# Nanobody edits against a Hyphomicrobiales antibiotic biosynthesis monooxygenase

Target sequence: MPKFANVVTIEVAPGRRDQVVALLAAHKARLKSEPGTLQFEVLLPKDDDTKVLSFEMYRDAAAFEVHLNGASLAQLREETAGMVMKLHGVHCAVVD

Starting nanobody, numbered sequentially like the target: QVQLQESGGGLVQAGGSLTLSCAVSGLKFSLLDVGWFRQAPGKEREFVAAIDKLFLLTYYTDSVKGRFTISRDNAKNTVFLQMNSLKPEDTAVYYCAAGYSFDVLDDNPSEDVAYWGQGTQVTVSS

Backbone model:
């Protein structure tokens, strides 16, 4: 089954980037118990302090669906309430 | 077979309320960004509201902010639009929309829509 990636751009509310980064890092740590989530990286654009990116890799699309319904993402949604202004994710196939 | 089935449209007096529903079948609803567009006679279809699959973040066009609320129920495969304080300017055919990667910042958000409903008429009389 081909790996599935999601590249997400997150626009944070003014003054909230450090908090969102900390919450994403805690989410990443919790994802160790989600075996279909193969990689989760939190990225800071060098020239834009209004955004955080995530690079997410899943075993397949079914594993992404498990992540979407998972307890760690549900917790992250609650913790970041009011801190995320916009997001956009691009679903990607992985080139081997 | 993919189907997006809208309901809840109708005729209402200005200041009134309606709730639109859209049931989605033939797809894994939890993987979709979903939303609503509308088209008034003689005008282009315009974005109204969206809710994403990842953070459940909601987006609204400026003219409906504070009056409309979008929500989704993944267990029922349904997206809702609660429309309060309706104005004659809200009169339009409302279309349910679904896709995998909505970008509300895009100049043409309809380009991100993969599936459209048939539309439901909302008419607001003064």
């Amino acid at each position: 089954m081909p790996k599935f990636a999601n590249v997400v751009t997150i626009e944070v509310a003014p003054g909230r980037r450090d908090q969102v980064v900390a919450l994403l890092a805690a989410h990443k740590a919790r994802l160790k118990s989600e075996p279909g989530t193969l990689q989760f990286e939190v990225l800071l654009p060098k020239d834009d302090d209004t955004k955080v990116l995530s690079f997410e890799m899943y075993r397949d699309a079914a594993a992404f669906e498990v992540h979407l319904n998972g307890a760690s993402l549900a917790q992250l949604r609650e913790e970041t309430a009011g801190m995320v202004m916009k997001l956009h994710g691009v679903h990607c196939a992985v080139v081997d | 077979q993919v189907q997006l089935q809208e309901s809840g449209g109708g005729l209402v007096q200005a200041g009134g309320s309606l709730t639109l529903s859209c049931a989605v079948s033939g797809l894994k609803f939890s993987l979709l960004d979903v939303g609503w567009f509308r088209q008034a006679p003689g005008k282009e279809r315009e974005f109204v509201a969206a809710i994403d699959k990842l953070f459940l973040l909601t987006y609204y066009t400026d003219s409906v902010k504070g009056r409309f609320t979008i929500s989704r129920d993944n267990a029922k495969n349904t997206v809702f639009l609660q429309m309060n304080s309706l104005k004659p300017e809200d009169t339009a055919v409302y279309y349910c929309a679904a896709g995998y990667s909505f970008d509300v910042l895009d100049d043409n958000p309809s380009e991100d829509v993969a599936y459209w409903g048939q539309g439901t008429q909302v008419t607001v009389s003064s």

All structures and binding outcomes here are computed predictions, not measurements.

## L57D, S101H, D103Q

The first candidate, with binder edits L57D, S101H and D103Q, is far inferior by the score to the starting design, which remains the reference. Originally, L57 in CDR2 rests against target V84 and K86. In CDR3, S101 hydrogen-bonds to target H88 and the G89 backbone, and D103 contacts H88. The candidate has no reliable pose, leaving the cause unresolved.

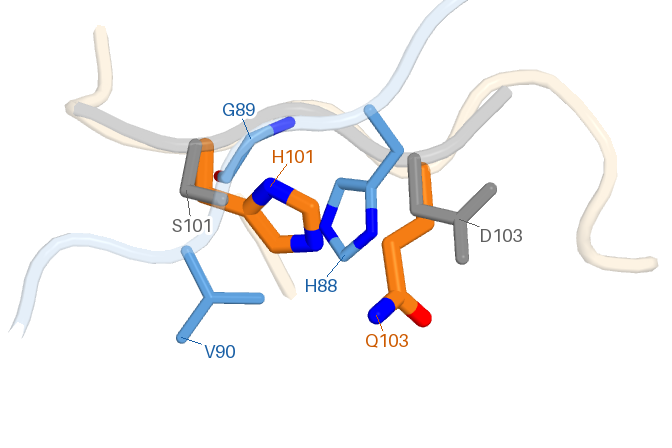
S101H and D103Q, overlaid on the reference pose near target H88, G89 and V90, with old side chains gray, new ones orange and target residues blue. The close-ups each come from a single predicted structure, whose polar contacts are dashed; the discussion ignores those that don't recur across predictions.

## F55Y, Y100F, L105M

Together, F55Y, Y100F and L105M are predicted to be tolerated, without displacing the reference. Tyrosine keeps phenylalanine's hydrophobic contacts with target L76, V84 and L87. M105 reaches target L87 as well as K86, but F100 only grazes target H91, and S101 loses its bond to target H88.

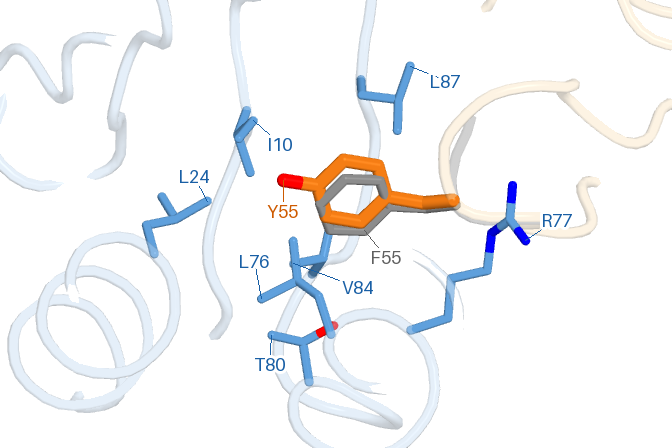
F55Y among target L76, V84 and L87.

## F55L, L56F

The CDR2 pair F55L and L56F is predicted to be advantageous and becomes the reference. L55 retains target L76 and L87 but releases V84. F56 takes over the contact with target R77, whose positive charge may suit an aromatic ring. Binder K28, S30 and L54 also gain contacts with target E65, N69 and F64, respectively. Neither edit can be credited alone.

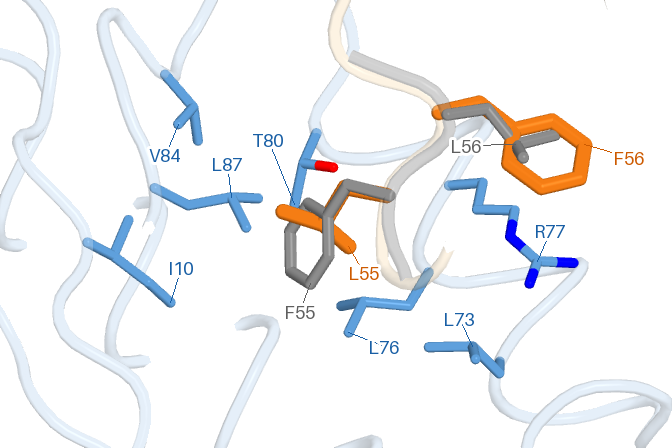
F55L and L56F near target L76, R77 and L87.

## D52W, L54T

Combining D52W with L54T is predicted to be severely damaging, and the reference stands. D52 normally touches target L87, while L54 nestles against target V8, F64 and L87. No dependable pose emerges; tryptophan may crowd the site, or polar threonine may suit it poorly.

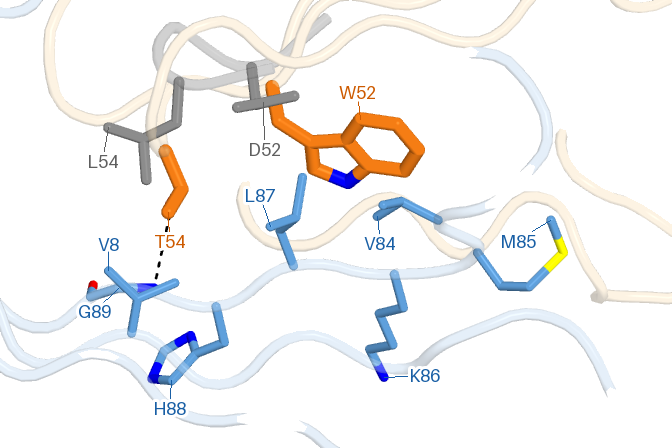
D52W and L54T near target V8 and L87.

## S30W

S30W in CDR1 is inferior by the score and is dropped. Serine's hydrogen bond to target N69 gives way to ring contacts with target E65, L68 and N69. This partly polar helix surface seems to prefer a small hydroxyl to added bulk.

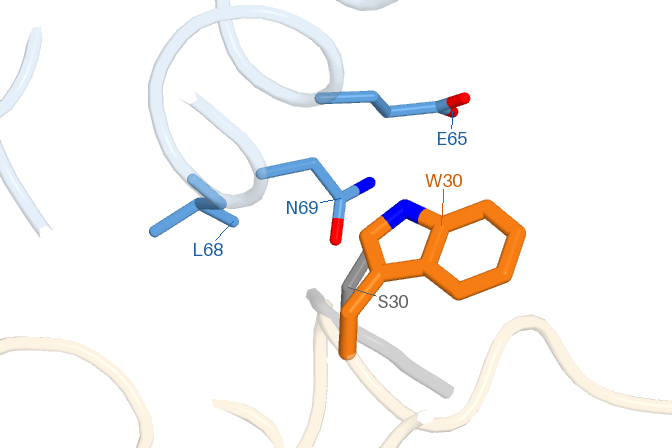
S30W beside target E65, L68 and N69.

## L54I, Y100E

L54I with Y100E is level with the reference by the score and is not kept. I54 preserves contact with target V8 and L87 and the backbone bond to R77, but loses F64. E100 hydrogen-bonds to target H91, which tyrosine only brushes, without a net benefit.

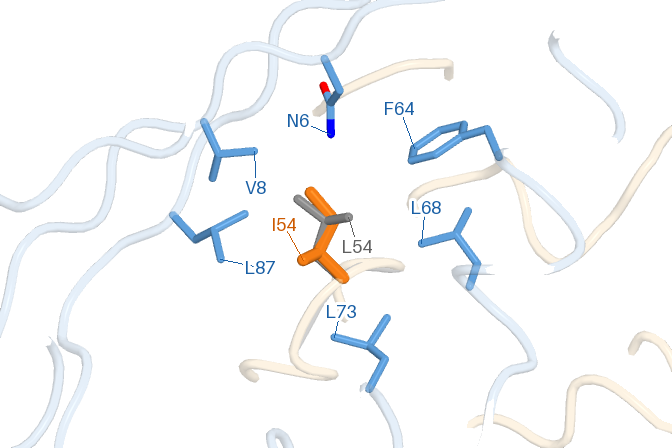
L54I near target V8, F64 and L87.

## Y100F, S101T

Y100F and S101T are predicted to be tolerated, and the reference holds. F100 stays as marginal as tyrosine. T101 trades serine's bonds to target H88 and G89 for contact with H91, suggesting those bonds are replaceable.

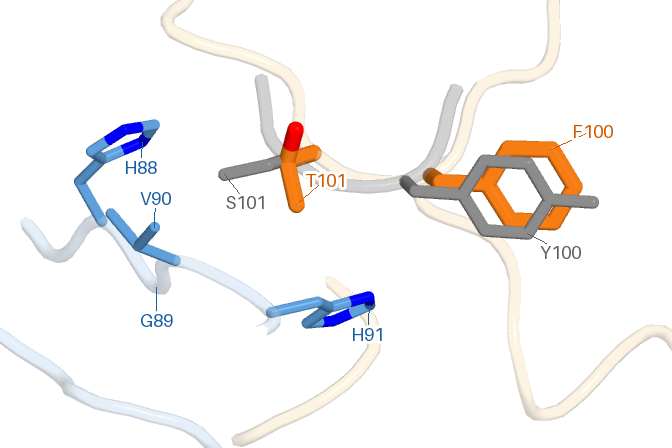
Y100F and S101T near target H88, G89 and H91.

## L55I, F56D, D103R

The candidate carrying L55I, F56D and D103R is far inferior by the score and is discarded. D56 forms a salt bridge with target R77, but R103 forfeits aspartate's bridge to target K86 and brings a like charge near it. I55 exchanges target L76 for R77 and V84. Any of these edits could contribute.

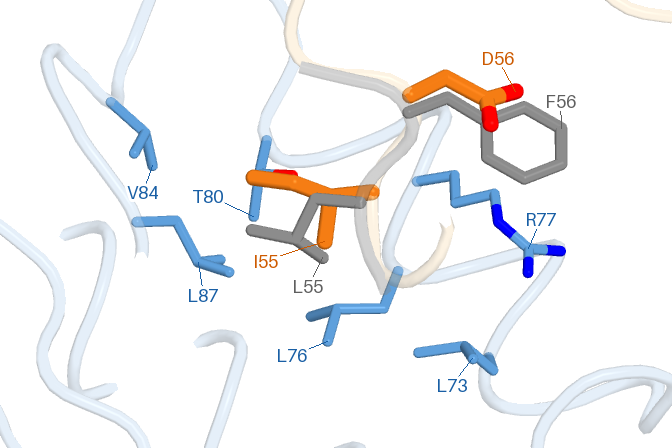
L55I and F56D near target L76, R77, V84 and L87.

## L55V

Alone, L55V is predicted to be highly damaging, so leucine stays. Valine keeps target L87 but no longer reaches L76, and binder D52, L57 and Y59 also lose contacts. Like isoleucine, it branches close to the backbone, which may prevent it from spanning this hydrophobic patch.

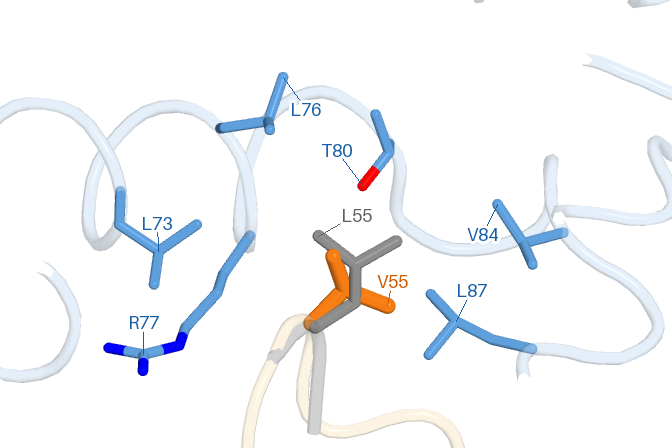
L55V near target L76 and L87.

## L105D

L105D in CDR3 is superior by the score and enters the reference. Aspartate keeps leucine's contact with target K86 and adds a salt bridge, a plausible source of the gain. Meanwhile, D103 gives up its own bridge to that lysine, and L54 loses target L87.

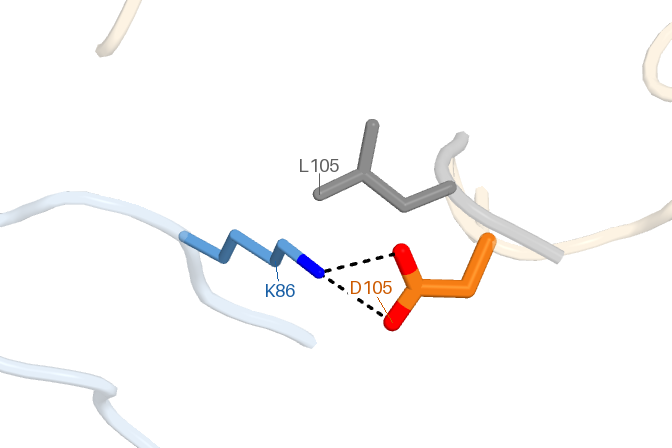
L105D beside target K86.

## F56L, S101N

Pairing F56L with S101N is predicted to be damaging, and both are dropped. L56 still meets target R77, though without a ring. N101 loses serine's hydrogen bonds and merely skims the target from H88 to H91. New contacts from binder K53, L54 and L55 apparently fail to compensate.

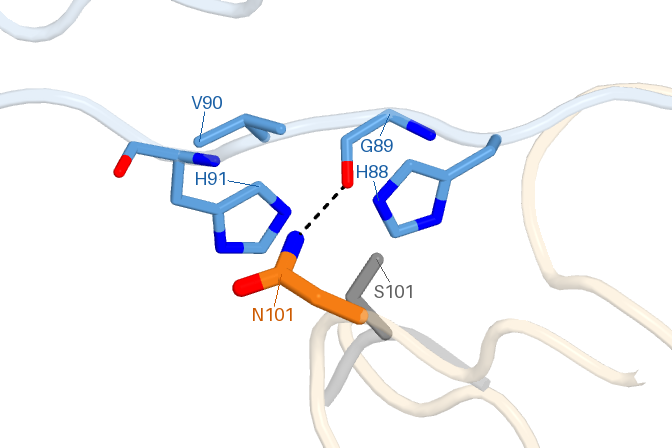
S101N near target H88, G89, V90 and H91.

## L55E

By the score, L55E falls far below the reference and is rejected. No trustworthy pose is found. Placing a carboxylate where leucine meets target L76 and L87 probably costs both hydrophobic contact and favorable hydration.

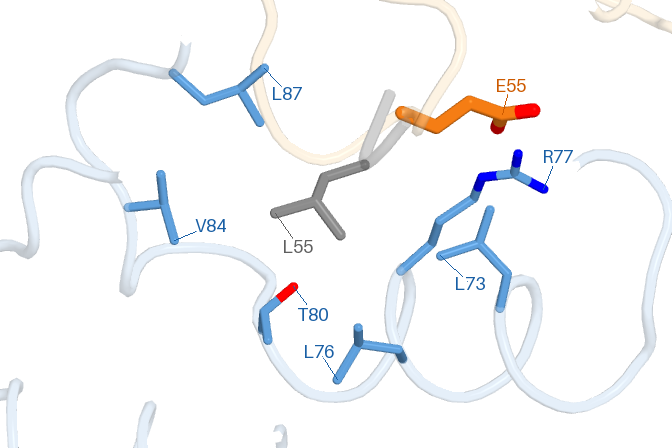
L55E overlaid on the reference pose near target L76 and L87.

## L31M, L57V, D103N

L31M, L57V and D103N are jointly predicted to be advantageous, giving a new reference. Flexible M31 adds target L68 to leucine's contacts with F64 and E65. V57 keeps target V84 and L87 but releases K86, which binder V104 now touches. N103 retains target H88 while shedding a charge. The individual contributions are unresolved.

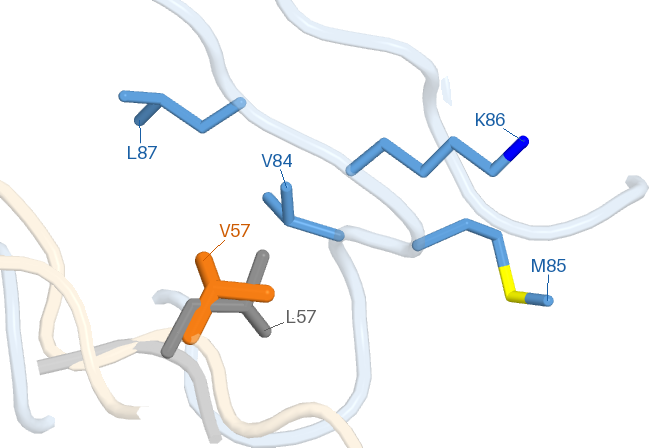
L57V near target V84, K86 and L87.

## S30G, F56Y, D105L

With S30G, F56Y and D105L, the candidate is inferior by the score and is set aside. G30 cannot keep serine's bond to target N69, and L105 loses the salt bridge to target K86, reversing an earlier gain. Y56 still lies against target R77. Both polar losses may matter.

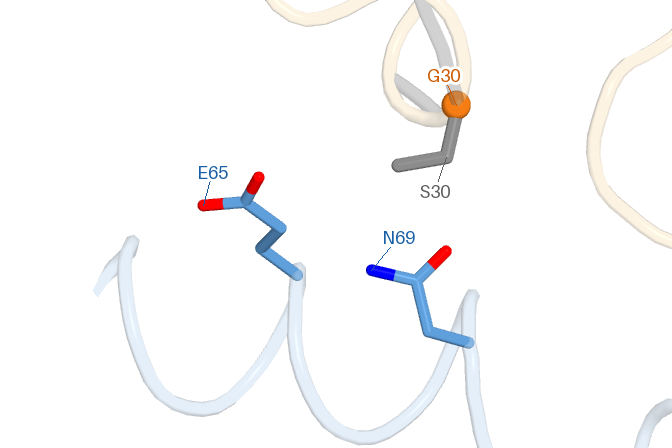
S30G near target E65 and N69.

## F56W, V57I, Y59L

The CDR2 edits F56W, V57I and Y59L are predicted to be damaging and are not retained. W56 and I57 keep their predecessors' target partners. L59, however, loses tyrosine's hydrogen bond to the target L87 backbone and scarcely reaches K86. Lacking a hydroxyl, it is a plausible but unisolated cause.

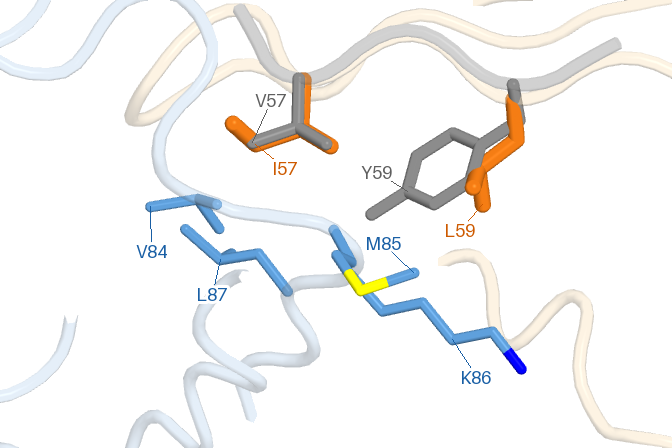
V57I and Y59L along target V84, M85, K86 and L87.

## Y100E

On its own, Y100E is predicted to be tolerated, leaving the reference unchanged. Glutamate forms no hydrogen bond this time and, like tyrosine, only grazes target H91. The position appears peripheral.

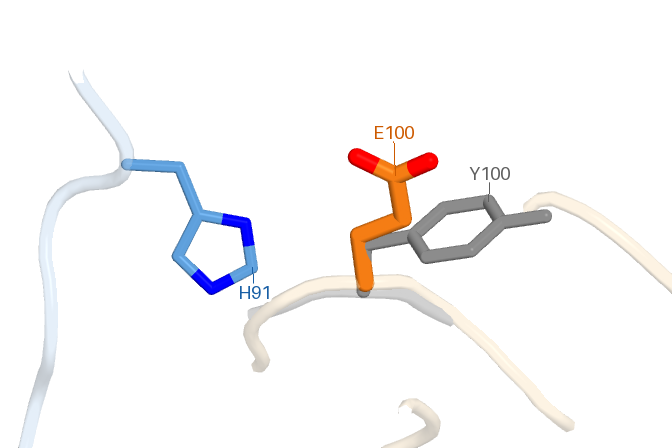
Y100E beside target H91.

## L55F, F56W, F102V

The reference is superior by the score to the candidate with L55F, F56W and F102V, and stays. F55 adds target I10 and V84 to L76 and L87, while W56 keeps R77. In CDR3, V102 loses a faint contact with target L87, and V104 releases target K86. These contacts do not clearly explain the decline.

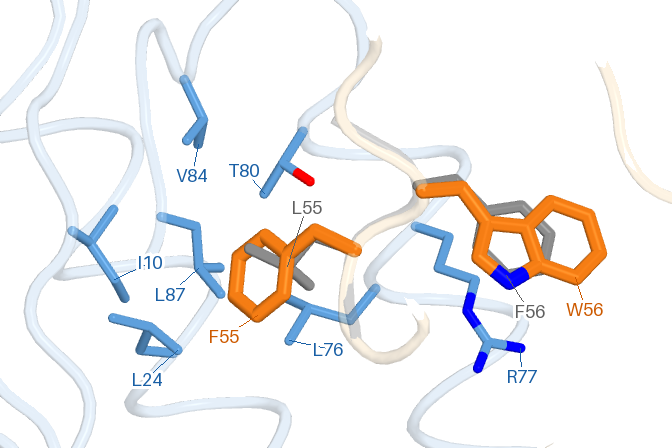
L55F and F56W near target I10, L76, R77, V84 and L87.

## L54I

L54I alone is indistinguishable from the reference by the score and is not adopted. Isoleucine loses target V8 and F64 but keeps L87 and the backbone bond to R77, which may be enough here.

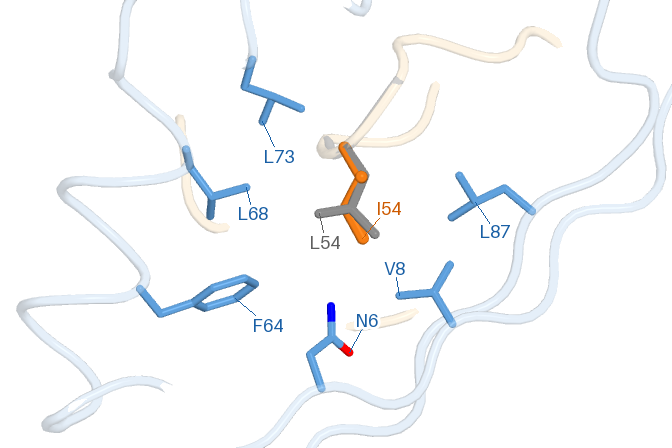
L54I near target V8, F64 and L87.

## L54I, D105G

Together, L54I and D105G are predicted to be tolerated, and the reference remains. I54 behaves as before. G105 has no stable target contact, but N103 and the V104 backbone now hydrogen-bond to target K86, possibly replacing the lost salt bridge.

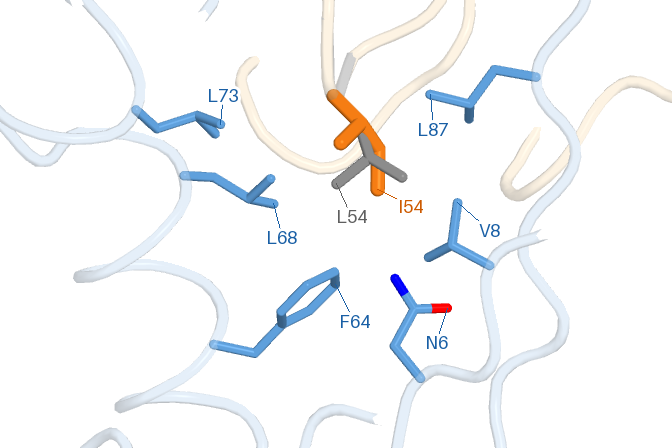
L54I from this pair, near target V8, F64 and L87.

## The resulting design

The best design carries L31M, F55L, L56F, L57V, D103N and L105D. It is far superior to the start by the score, and its predicted interface is confident.

Final sequence: QVQLQESGGGLVQAGGSLTLSCAVSGLKFSMLDVGWFRQAPGKEREFVAAIDKLLFVTYYTDSVKGRFTISRDNAKNTVFLQMNSLKPEDTAVYYCAAGYSFNVDDDNPSEDVAYWGQGTQVTVSS

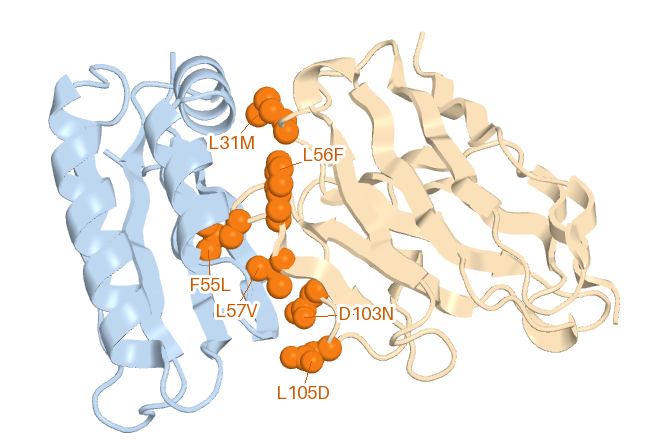
The whole final complex, with the target pale blue, the binder pale orange and side chains that differ from the start as orange spheres.

## What this target wants from a binder

The predictions favor a hydrophobic CDR2 core. Binder position 55 needs to reach target L76 and L87, as leucine does and aromatic rings also can; avoid valine and glutamate, and treat isoleucine cautiously. Position 54 accepts leucine or isoleucine. The best design places F56 against target R77 and V57 against V84 and L87, though both arrive with other edits. K53 holds target F64, L68, R77 and H91 but is never varied.

Around this core, the predictions favor a small hydroxyl at binder 30 for target N69, a flexible hydrophobe at 31, and tyrosine at 59 for the target L87 backbone. Target K86 appears to want polar partners, supplied by D105 or by neighboring residues when 105 is glycine. Serine or threonine suits binder 101, and 100 is permissive. Avoid tryptophan at 30, and do not assume that extra contacts or a new salt bridge will improve predicted binding.